User: What can a binder do with an exposed methionine? That is the striking residue here, the second one in a Met-Gly-Met stretch of thiosulfate sulfurtransferase like domain containing 1, a small rhodanese-type domain. The partner is a helical minibinder.
Target: MADTAQAIISYEELKQLLGSRNIHLFDVRSPEEVGRGKILDSVNIPVDEVEMALKMDPEAFRKKYKVEKPTQQDTNIVFHCQMGMRGAQALTTAQSLGYSRARHFSGGYKEWSDKEGK
Starting binder: GLSLEEKFERLIREMREKFGDDPRLMRIIEEIERVFRRYARRPSRELARELMELIFRLFRRGAITARQADDMLAYLFESEGLGKEYREVFREQ

The two are predicted to dock like this:
Amino acid sequence: MADTAQAIISYEELKQLLGSRNIHLFDVRSPEEVGRGKILDSVNIPVDEVEMALKMDPEAFRKKYKVEKPTQQDTNIVFHCQMGMRGAQALTTAQSLGYSRARHFSGGYKEWSDKEGK
Amino acid sequence: GLSLEEKFERLIREMREKFGDDPRLMRIIEEIERVFRRYARRPSRELARELMELIFRLFRRGAITARQADDMLAYLFESEGLGKEYREVFREQ
């Protein structure tokens, strides 16, 4: 049932999109996990909060998360977590709300930190 | 706090207690326990792949949350680059 594997972004593409600042990157881990290390420029929306966040008015979203709310047509909406499972859950939620072009970084912060800090 | 290995062990124990009356889930839980004990004693990529598949099966059947699945997967990647194996197993789900 889950087509989330088809919506995976690679580390290399994620790094390129972050470099061009053409991305909405949402870290769906807990705040405690984010406090121990995060991808620079990611915005924390814990996985259980994603549905509410994507249903907000754009103005409320901006006030709460300090970034513009993505539109449903945006192609560079990426969710990630620690290992990929919560990111896949967030992606499914986003797709159900019409964000059909959203993707997830399945390797998560684990892959990112390994490749960046090693 | 508990190590990732200790969290894995605790989750297996909790699942046995919670789902003891469900023969289908118990078969999967017993299988992941057996593979986990072998992996903990002597890690290998083959055993890690078996554990990944079992973790996804438990998640699909509702025995564990996505956070619990992430924690179990993190244990497998604690010291190893298993990215290719993970992508293969994840694609198959």
């Amino acid at each position: 049932m889950a087509d989330t594997a088809q919506a995976i972004i690679s580390y290399e593409e994620l790094k390129q999109l972050l470099g061009s600042r053409n991305i909405h990157l949402f870290d769906v881990r807990s705040p405690e996990e984010v406090g121990r290390g995060k991808i620079l420029d990611s915005v924390n929306i814990p996985v259980d909060e994603v549905e509410m966040a994507l249903k907000m008015d754009p103005e409320a979203f901006r006030k709460k998360y300090k970034v513009e709310k993505p539109t449903q047509q945006d192609t560079n909406i990426v969710f990630h977590c620690q290992m990929g499972m919560r990111g896949a859950q967030a992606l499914t939620t986003a797709q159900s709300l019409g964000y059909s072009r959203a993707r997830h970084f399945s390797g998560g912060y684990k892959e990112w930190s390994d490749k960046e800090g090693k | 706090g508990l190590s990732l290995e200790e969290k894995f062990e605790r989750l297996i124990r909790e699942m046995r207690e919670k789902f003891g009356d469900d023969p289908r889930l118990m078969r999967i839980i017993e299988e992941i326990e057996r593979v986990f004990r072998r992996y903990a004693r002597r890690p290998s990529r083959e055993l890690a792949r078996e554990l990944m598949e079992l973790i996804f099966r438990l998640f699909r059947r509702g025995a564990i949350t996505a956070r619990q699945a992430d924690d179990m997967l993190a244990y497998l990647f604690e010291s190893e680059g298993l990215g290719k194996e993970y992508r293969e197993v994840f694609r198959e789900q």
Where do the two meet?

Model: The methionine is the target's Met85. Binder residues Phe56 and Phe59 on helix 3, and Ala66, Ala69, Asp70 and Leu73 on helix 4, all lie against it. Helix 5 adds Tyr86 and Phe90 near the target's Met83, Ala88, His104 and Ser106. Everything here is computed: the structures are models, and any change in binding is a prediction that nobody has measured.

User: Take L73M with Y86K. Leu73 touches the target's Met83 and Met85. Tyr86 hydrogen-bonds through its side chain to the backbone of Met83 and rests on Ser106. Do the mutations help?

Model: Yes, this candidate is far superior by the score, and both mutations carry forward. Met73 keeps both methionine contacts, while the Lys86 side chain now hydrogen-bonds to the backbone of Met83, Ser106 and Gly107. Those added polar contacts may explain much of the gain, but the two mutations are not separated.

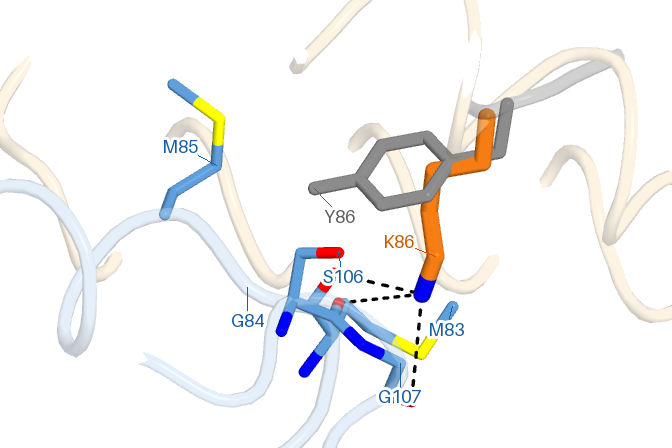
Y86K beside the target's Met83, Gly84, Met85, Ser106 and Gly107, with the old side chain gray, the new one orange and the target blue. Here and below, any dashes link polar atoms that lie close in one sampled model; the text counts only contacts that most of the models share.

User: Next, R67E alone. Arg67, on helix 4, forms a salt bridge with the target's Glu33 and also lies against the target's Arg86, despite the like charge. Can a glutamate work there?

Model: It is expected to be a far weaker binder than the current lead, so Arg67 stays. The model finds no reliable placement for the variant. A likely reason is charge: Glu67 would repel Glu33 where arginine attracts it.

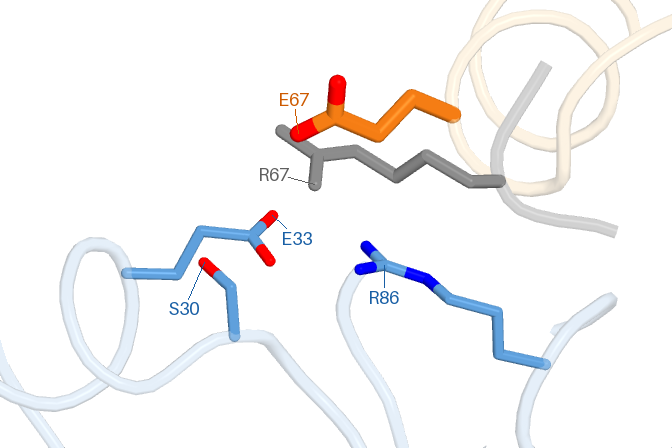
R67E near the target's Ser30, Glu33 and Arg86.

User: What about F90K plus Q93E? Phe90, on helix 5, sits among the target's Gly84, Met85, His104 and Ser106, while Gln93, at the chain's end, has no steady contact.

Model: By the score this pair is far inferior to the current lead, and neither mutation is kept. No trustworthy interface comes out of the modelling. Phe90 has the contacts to lose, and a charged lysine probably makes a poor substitute for an aromatic ring beside Met85, though the pairing leaves some doubt.

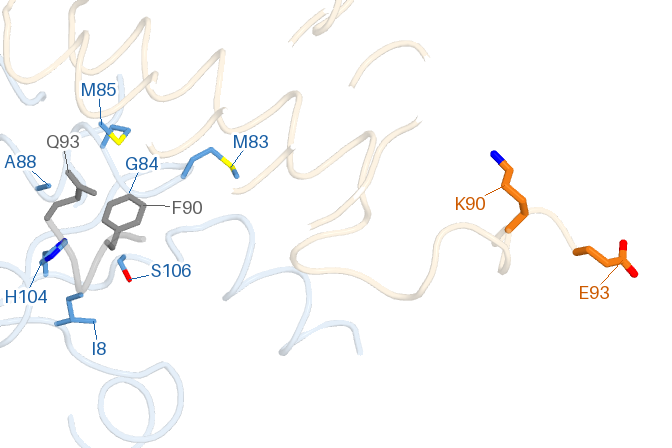
F90K and Q93E laid onto the earlier pose, near the target's Ile8, Met83, Gly84, Met85, Ala88, His104 and Ser106.

User: Now two helix 4 alanines change together, A66T and A74Q. Ala66 lies against the target's Arg86 and Gln89, and Ala74 against Met83. Is there room for larger, polar side chains?

Model: Apparently not for both at once: the candidate is expected to be a much weaker binder, and the current lead is unchanged. Its binding pose is too uncertain to read new contacts from. Added bulk at close-packed alanines is a plausible cause, but the result can't say which position matters more.

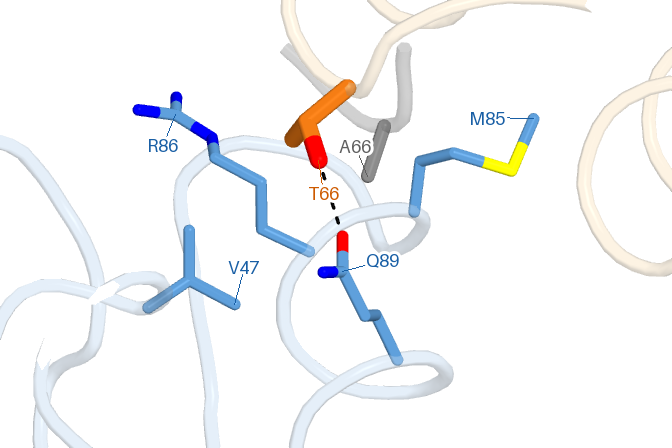
A66T near the target's Val47, Met85, Arg86 and Gln89.

User: Consider F56V with K86Y. Phe56 covers the target's Met85 from helix 3. Lys86 holds the backbone of Met83, Ser106 and Gly107. The second mutation restores the starting tyrosine.

Model: The current lead survives again, as this candidate is far inferior by the score. The model no longer settles on a dependable complex. Valine offers Met85 less surface and no ring, and tyrosine gives up lysine's charge; either could contribute. Since the starting design carried Tyr86 and still had a modelled interface, tyrosine alone need not be what upsets the pose.

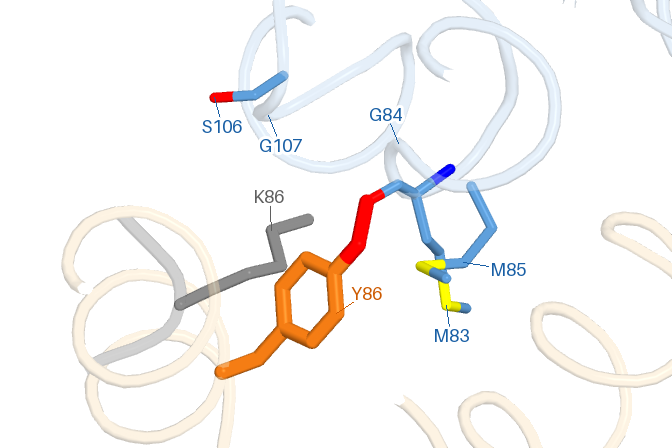
K86Y near the target's Met83, Gly84, Met85, Ser106 and Gly107.

User: Suppose Ala69 becomes tryptophan and Met73 asparagine: A69W, M73N. Ala69 touches the target's Met85, and Met73 touches both Met83 and Met85.

Model: That is predicted to cost a great deal of binding relative to the current lead, and both mutations are dropped. There is no well-defined pose to inspect. Tryptophan is very large for a spot held by alanine, and asparagine puts a polar group against two methionines. Both changes look unfavorable, but their shares can't be divided.

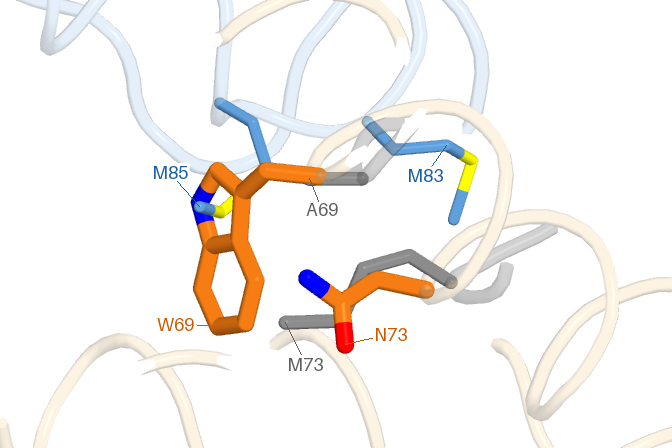
A69W and M73N laid onto the earlier pose, near the target's Met83 and Met85.

User: And F56H with R87K? Phe56 still lies on the target's Met85. Arg87, on helix 5, sits near the target's Lys115, a like charge.

Model: This one is expected to be a far weaker binder, leaving the current lead in place. The variant's interface can't be modelled with confidence. R87K preserves the positive charge, so suspicion falls more on replacing a greasy ring with the more polar histidine, though this candidate doesn't prove it.

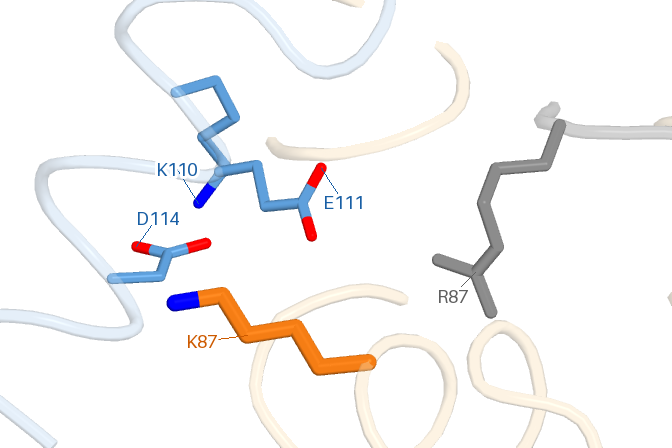
R87K laid onto the earlier pose, near the target's Lys110, Glu111 and Asp114.

User: Try M73V and F90Q. Met73 bridges the target's Met83 and Met85; Phe90 touches Gly84, Met85, His104 and Ser106.

Model: The candidate is far inferior by the score, and the current lead keeps Met73 and Phe90. The prediction leaves the binder without a sure position. Valine is shorter than methionine, and glutamine is polar with no ring, so contact with the methionines probably suffers at one or both sites.

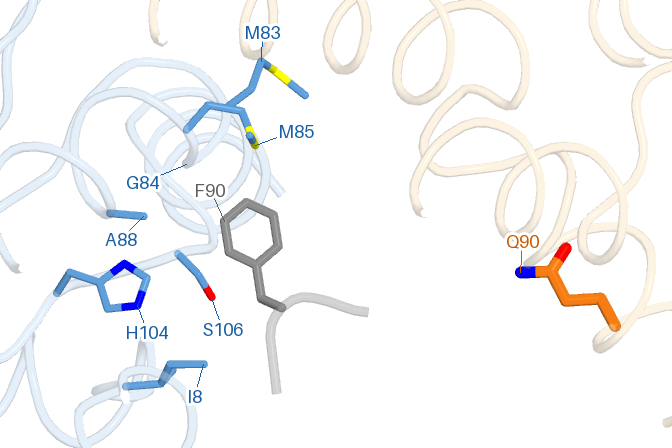
F90Q laid onto the earlier pose, near the target's Ile8, Met83, Gly84, Met85, Ala88, His104 and Ser106.

User: Then keep an aromatic residue and change nothing else: F90W. The phenylalanine's neighbors are the target's Gly84, Met85, His104 and Ser106. Does a bigger ring system do?

Model: No; even alone, F90W is expected to be a far weaker binder than the current lead. Its modelled placement is not credible enough to give contacts. Because this is a single mutation, the loss belongs to position 90. Tryptophan's extra size is the likely problem, so being aromatic is not sufficient.

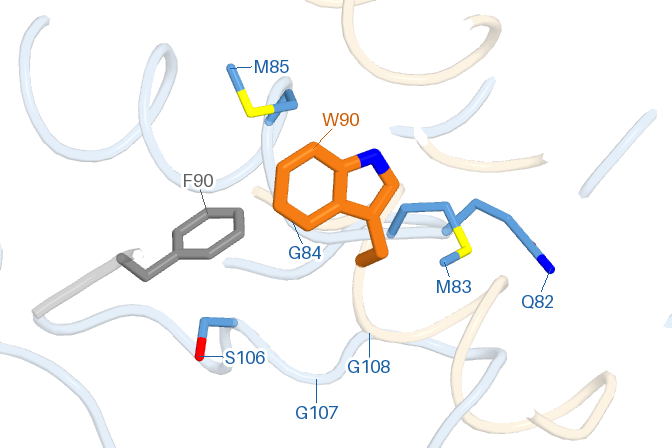
F90W laid onto the earlier pose, near the target's Gln82, Met83, Gly84, Met85, Ser106, Gly107 and Gly108.

User: Back to Arg67, this time as R67Y, together with R91L. Arg67 has its salt bridge to the target's Glu33 and its contact with Arg86. Arg91, on helix 5, only grazes the target's Ile8.

Model: By the score, the pair falls far behind the current lead, which keeps both arginines. Once more the complex is left unresolved. Tyrosine has no charge to pair with Glu33, which agrees with the loss seen for R67E alone. R91L might add to the harm, but it had little contact to lose.

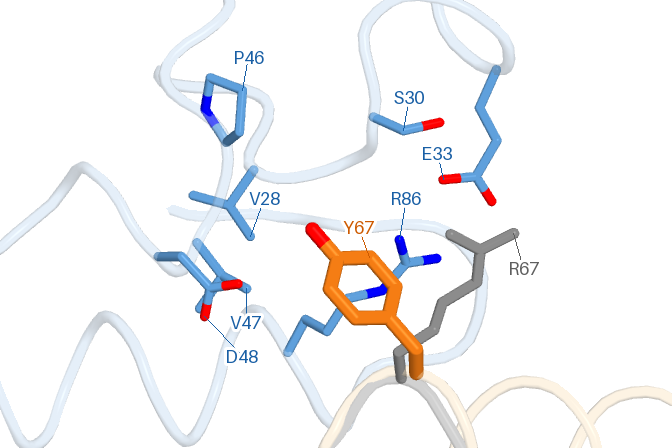
R67Y laid onto the earlier pose, near the target's Val28, Ser30, Glu33, Pro46, Val47, Asp48 and Arg86.

User: How about two hydrophobic replacements on helix 5, K86V and F90L? Lys86 hydrogen-bonds to the backbone of the target's Met83, Ser106 and Gly107, and Phe90 packs beside Gly84, Met85, His104 and Ser106.

Model: Much weaker binding is expected, so neither is adopted. The model offers no firm arrangement of the two chains. Valine can't make lysine's side-chain hydrogen bonds, and leucine is greasy but lacks a ring. Either loss could matter, and the candidate doesn't separate them.

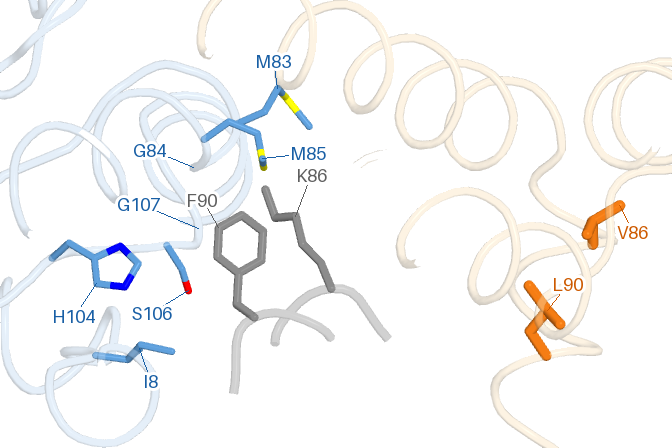
F90L and K86V laid onto the earlier pose, near the target's Ile8, Met83, Gly84, Met85, His104, Ser106 and Gly107.

User: What if Asp70 loses its charge, in D70L with R87K? Asp70 forms a salt bridge with the target's Arg86, hydrogen-bonds to the backbone of Gly84 and Met85, and touches Met83 as well. Arg87 is near Lys115.

Model: The outcome is far inferior by the score, and the current lead still has Asp70 and Arg87. The predicted interface loses its certainty. Leucine can neither pair with Arg86 nor make those hydrogen bonds, which is the likelier cause, since R87K keeps its charge. The pairing still leaves room for doubt.

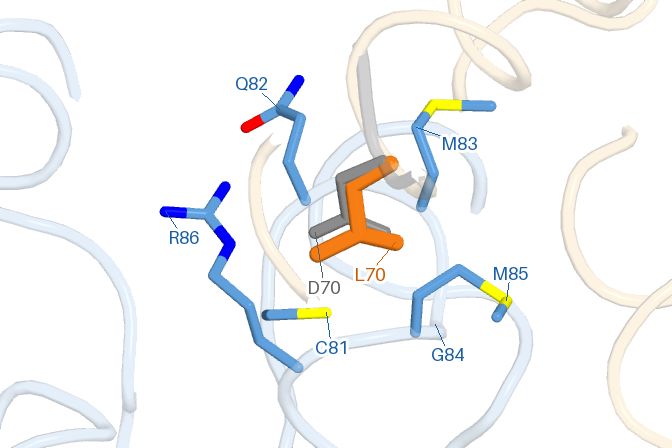
D70L laid onto the earlier pose, near the target's Cys81, Gln82, Met83, Gly84, Met85 and Arg86.

User: Here are two phenylalanines at once: F56H and F77L. Phe56 covers the target's Met85, and Phe77, at the far end of helix 4, covers Met83.

Model: That candidate is expected to be a far weaker binder, and both phenylalanines remain. No convincing pose is available for comparison. Each mutation removes a phenyl ring from a methionine, a sensible explanation for the loss, but how much F77L contributes is unknown.

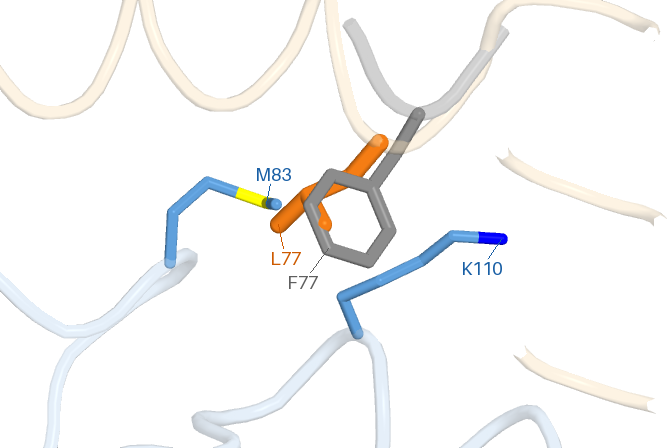
F77L laid onto the earlier pose, near the target's Met83 and Lys110.

User: Maybe position 90 accepts a closer relative of phenylalanine. F90Y adds only a hydroxyl, and comes with Q93T. Phe90 has the same four target neighbors, and Gln93 has no steady contact.

Model: Even so, it is far inferior by the score, and the current lead stands. The variant's position on the target remains unclear. The added polar group may be poorly placed among these neighbors. Q93T can't be excluded, although Gln93 had no steady contact to give up.

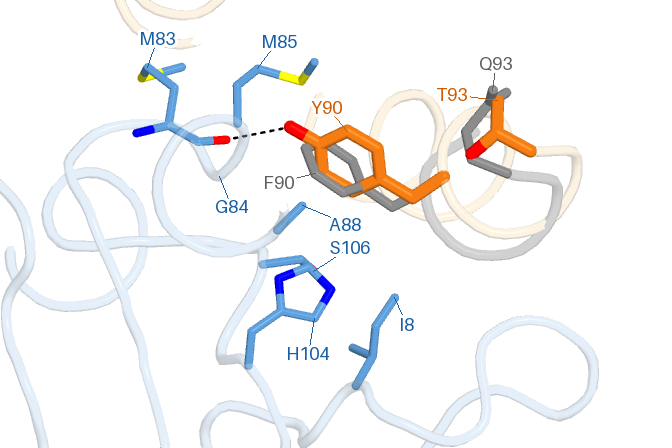
F90Y and Q93T near the target's Ile8, Met83, Gly84, Met85, Ala88, His104 and Ser106.

User: Now K86T with Q93L. Lys86 makes its three hydrogen bonds to the backbone of the target's Met83, Ser106 and Gly107. Could a small polar residue stand in?

Model: It is expected to bind far more weakly than the current lead, so both mutations are discarded. This time the pose can be read: Thr86 only brushes Met83 and Ser106, and Leu93 has no steady contact. Threonine is probably too short to replace lysine. Small shifts elsewhere, such as Arg87 reaching Ile8, don't compensate.

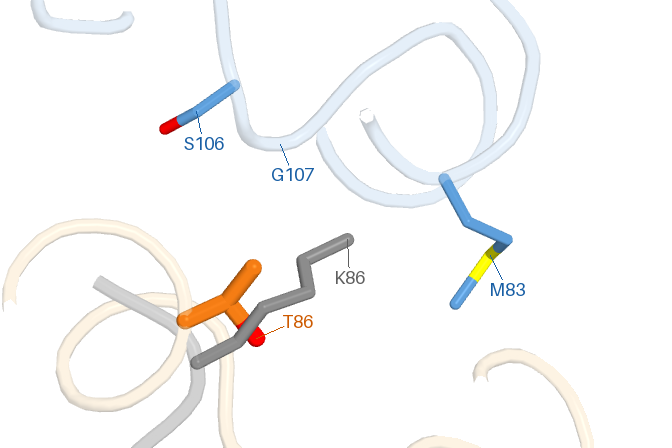
K86T near the target's Met83, Ser106 and Gly107.

User: Position 66 again, with A66I and R91E. Ala66 lies on the target's Arg86 and Gln89, while Arg91 just reaches Ile8.

Model: The score puts this candidate far below the current lead, and Ala66 and Arg91 are retained. The modelling can't fix how the chains would meet. Isoleucine's bulk is a reasonable suspect, as with A66T, but R91E also reverses a charge, so the blame is not settled.

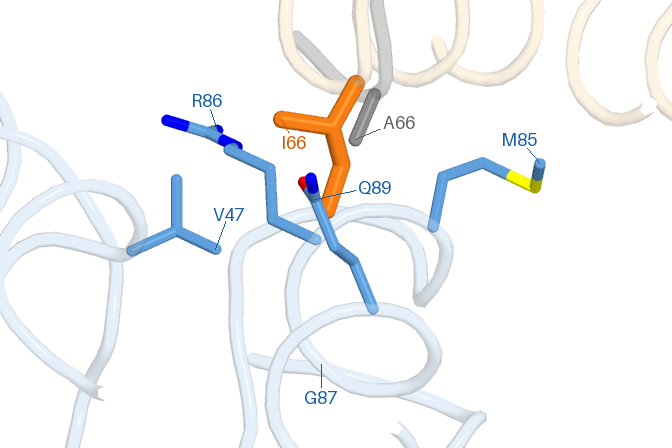
A66I laid onto the earlier pose, near the target's Val47, Met85, Arg86, Gly87 and Gln89.

User: What does G83D do by itself? Gly83, at helix 5, makes no steady contact with the target.

Model: It is superior by the score, a plain gain rather than a huge one, and Asp83 joins the current lead. The new side chain lies against the target's Glu111, a like charge that would normally be unwelcome. The contacts therefore don't explain the improvement.

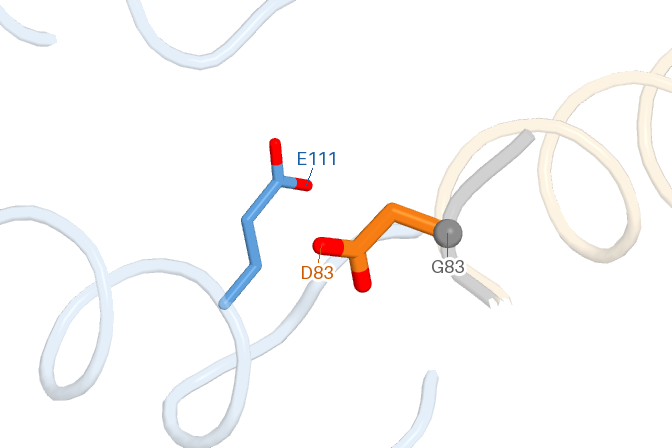
G83D near the target's Glu111.

User: With Asp83 in place, consider D21R and R87E. Asp21, in a loop, has no steady contact. Arg87 now has a salt bridge with the target's Glu111. Does giving that up hurt?

Model: Surprisingly, no: the candidate is expected to be a stronger binder, again by a plain margin, and both mutations carry forward. Arg21 still has no steady contact, Glu87 merely skims Ile8 and Ser106, and the binder's Phe59 loses its contact with the target's Gln89. Nothing in these contacts accounts for the gain, nor can it be assigned to one mutation.

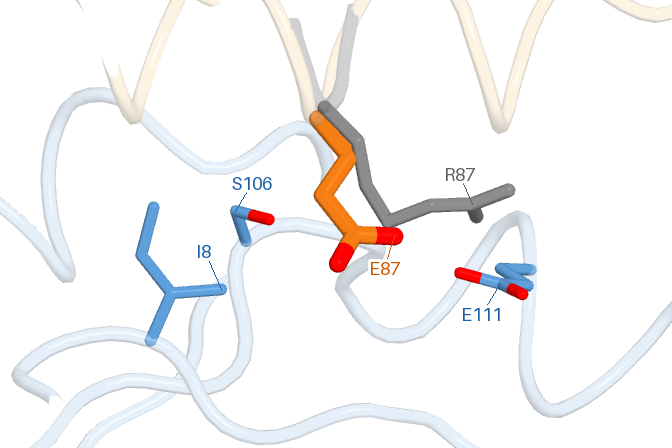
R87E near the target's Ile8, Ser106 and Glu111.

User: Next come A66L and D70V. Ala66 touches the target's Met85, Arg86 and Gln89. Asp70 has its salt bridge to Arg86 and its hydrogen bonds to the backbone of Gly84 and Met85.

Model: This is far inferior by the score, and the current lead keeps Ala66 and Asp70. The predicted complex is again too doubtful to interpret in detail. Valine removes the charge that pairs with Arg86, and leucine adds bulk at a tight position; both may count.

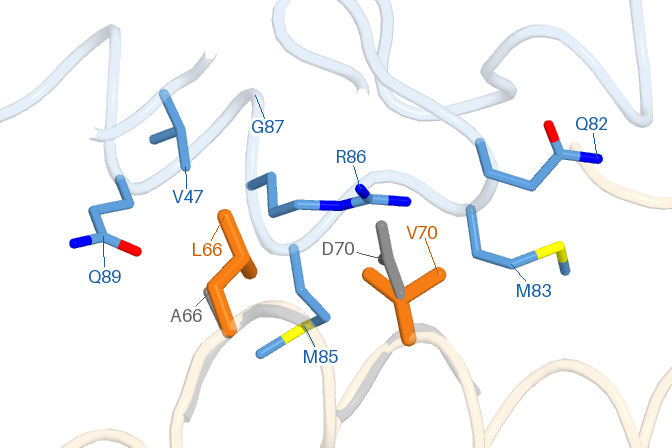
A66L and D70V laid onto the earlier pose, near the target's Val47, Gln82, Met83, Met85, Arg86, Gly87 and Gln89.

User: So which design comes out on top overall?

Model: The best is the current lead, with D21R, L73M, G83D, Y86K and R87E. It is expected to be a far stronger binder than the starting design, and its modelled interface is confident.
Best binder: GLSLEEKFERLIREMREKFGRDPRLMRIIEEIERVFRRYARRPSRELARELMELIFRLFRRGAITARQADDMMAYLFESEGLDKEKEEVFREQ

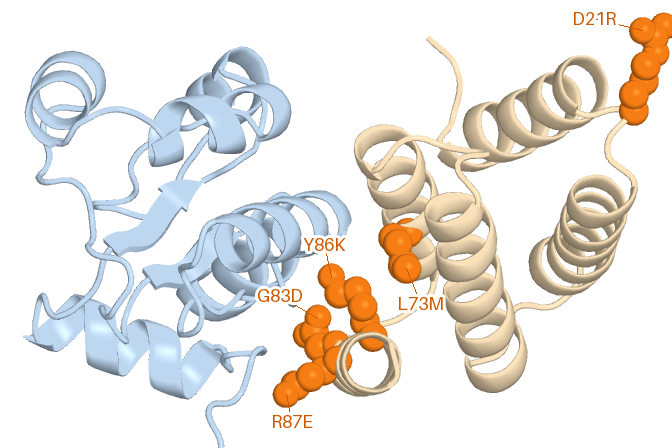
The whole complex, with the target pale blue, the binder pale orange and the side chains that differ from the start as orange spheres.

User: What, then, does this target want from a binder?

Model: The predictions favor a greasy surface over Met83 and Met85, framed by well-placed charges. Phe90 has the firmest support: tryptophan fails there alone, and lysine, glutamine, leucine and tyrosine fail in pairs. Phe56 and Phe77 also look worth keeping as rings on the methionines, and Met73 as a long, flexible, greasy side chain, though those cases rest on paired mutations.

Arg67 should stay positive to face Glu33, since reversing its charge fails alone. Asp70 appears to need its negative charge for Arg86 and its hydrogen bonds to the loop backbone. At 86, a long lysine reaching the backbone of Met83, Ser106 and Gly107 is favored; valine, threonine and a return to tyrosine all come with large losses, each beside another mutation.

Ala66 is best kept small, and probably Ala69 and Ala74 too. Avoid bulk there, polar groups against the methionines, and lost charges at 67 and 70. Asp83 is favored on its own evidence, while Arg21 and Glu87 are favored only as a pair, and the contacts explain none of the three.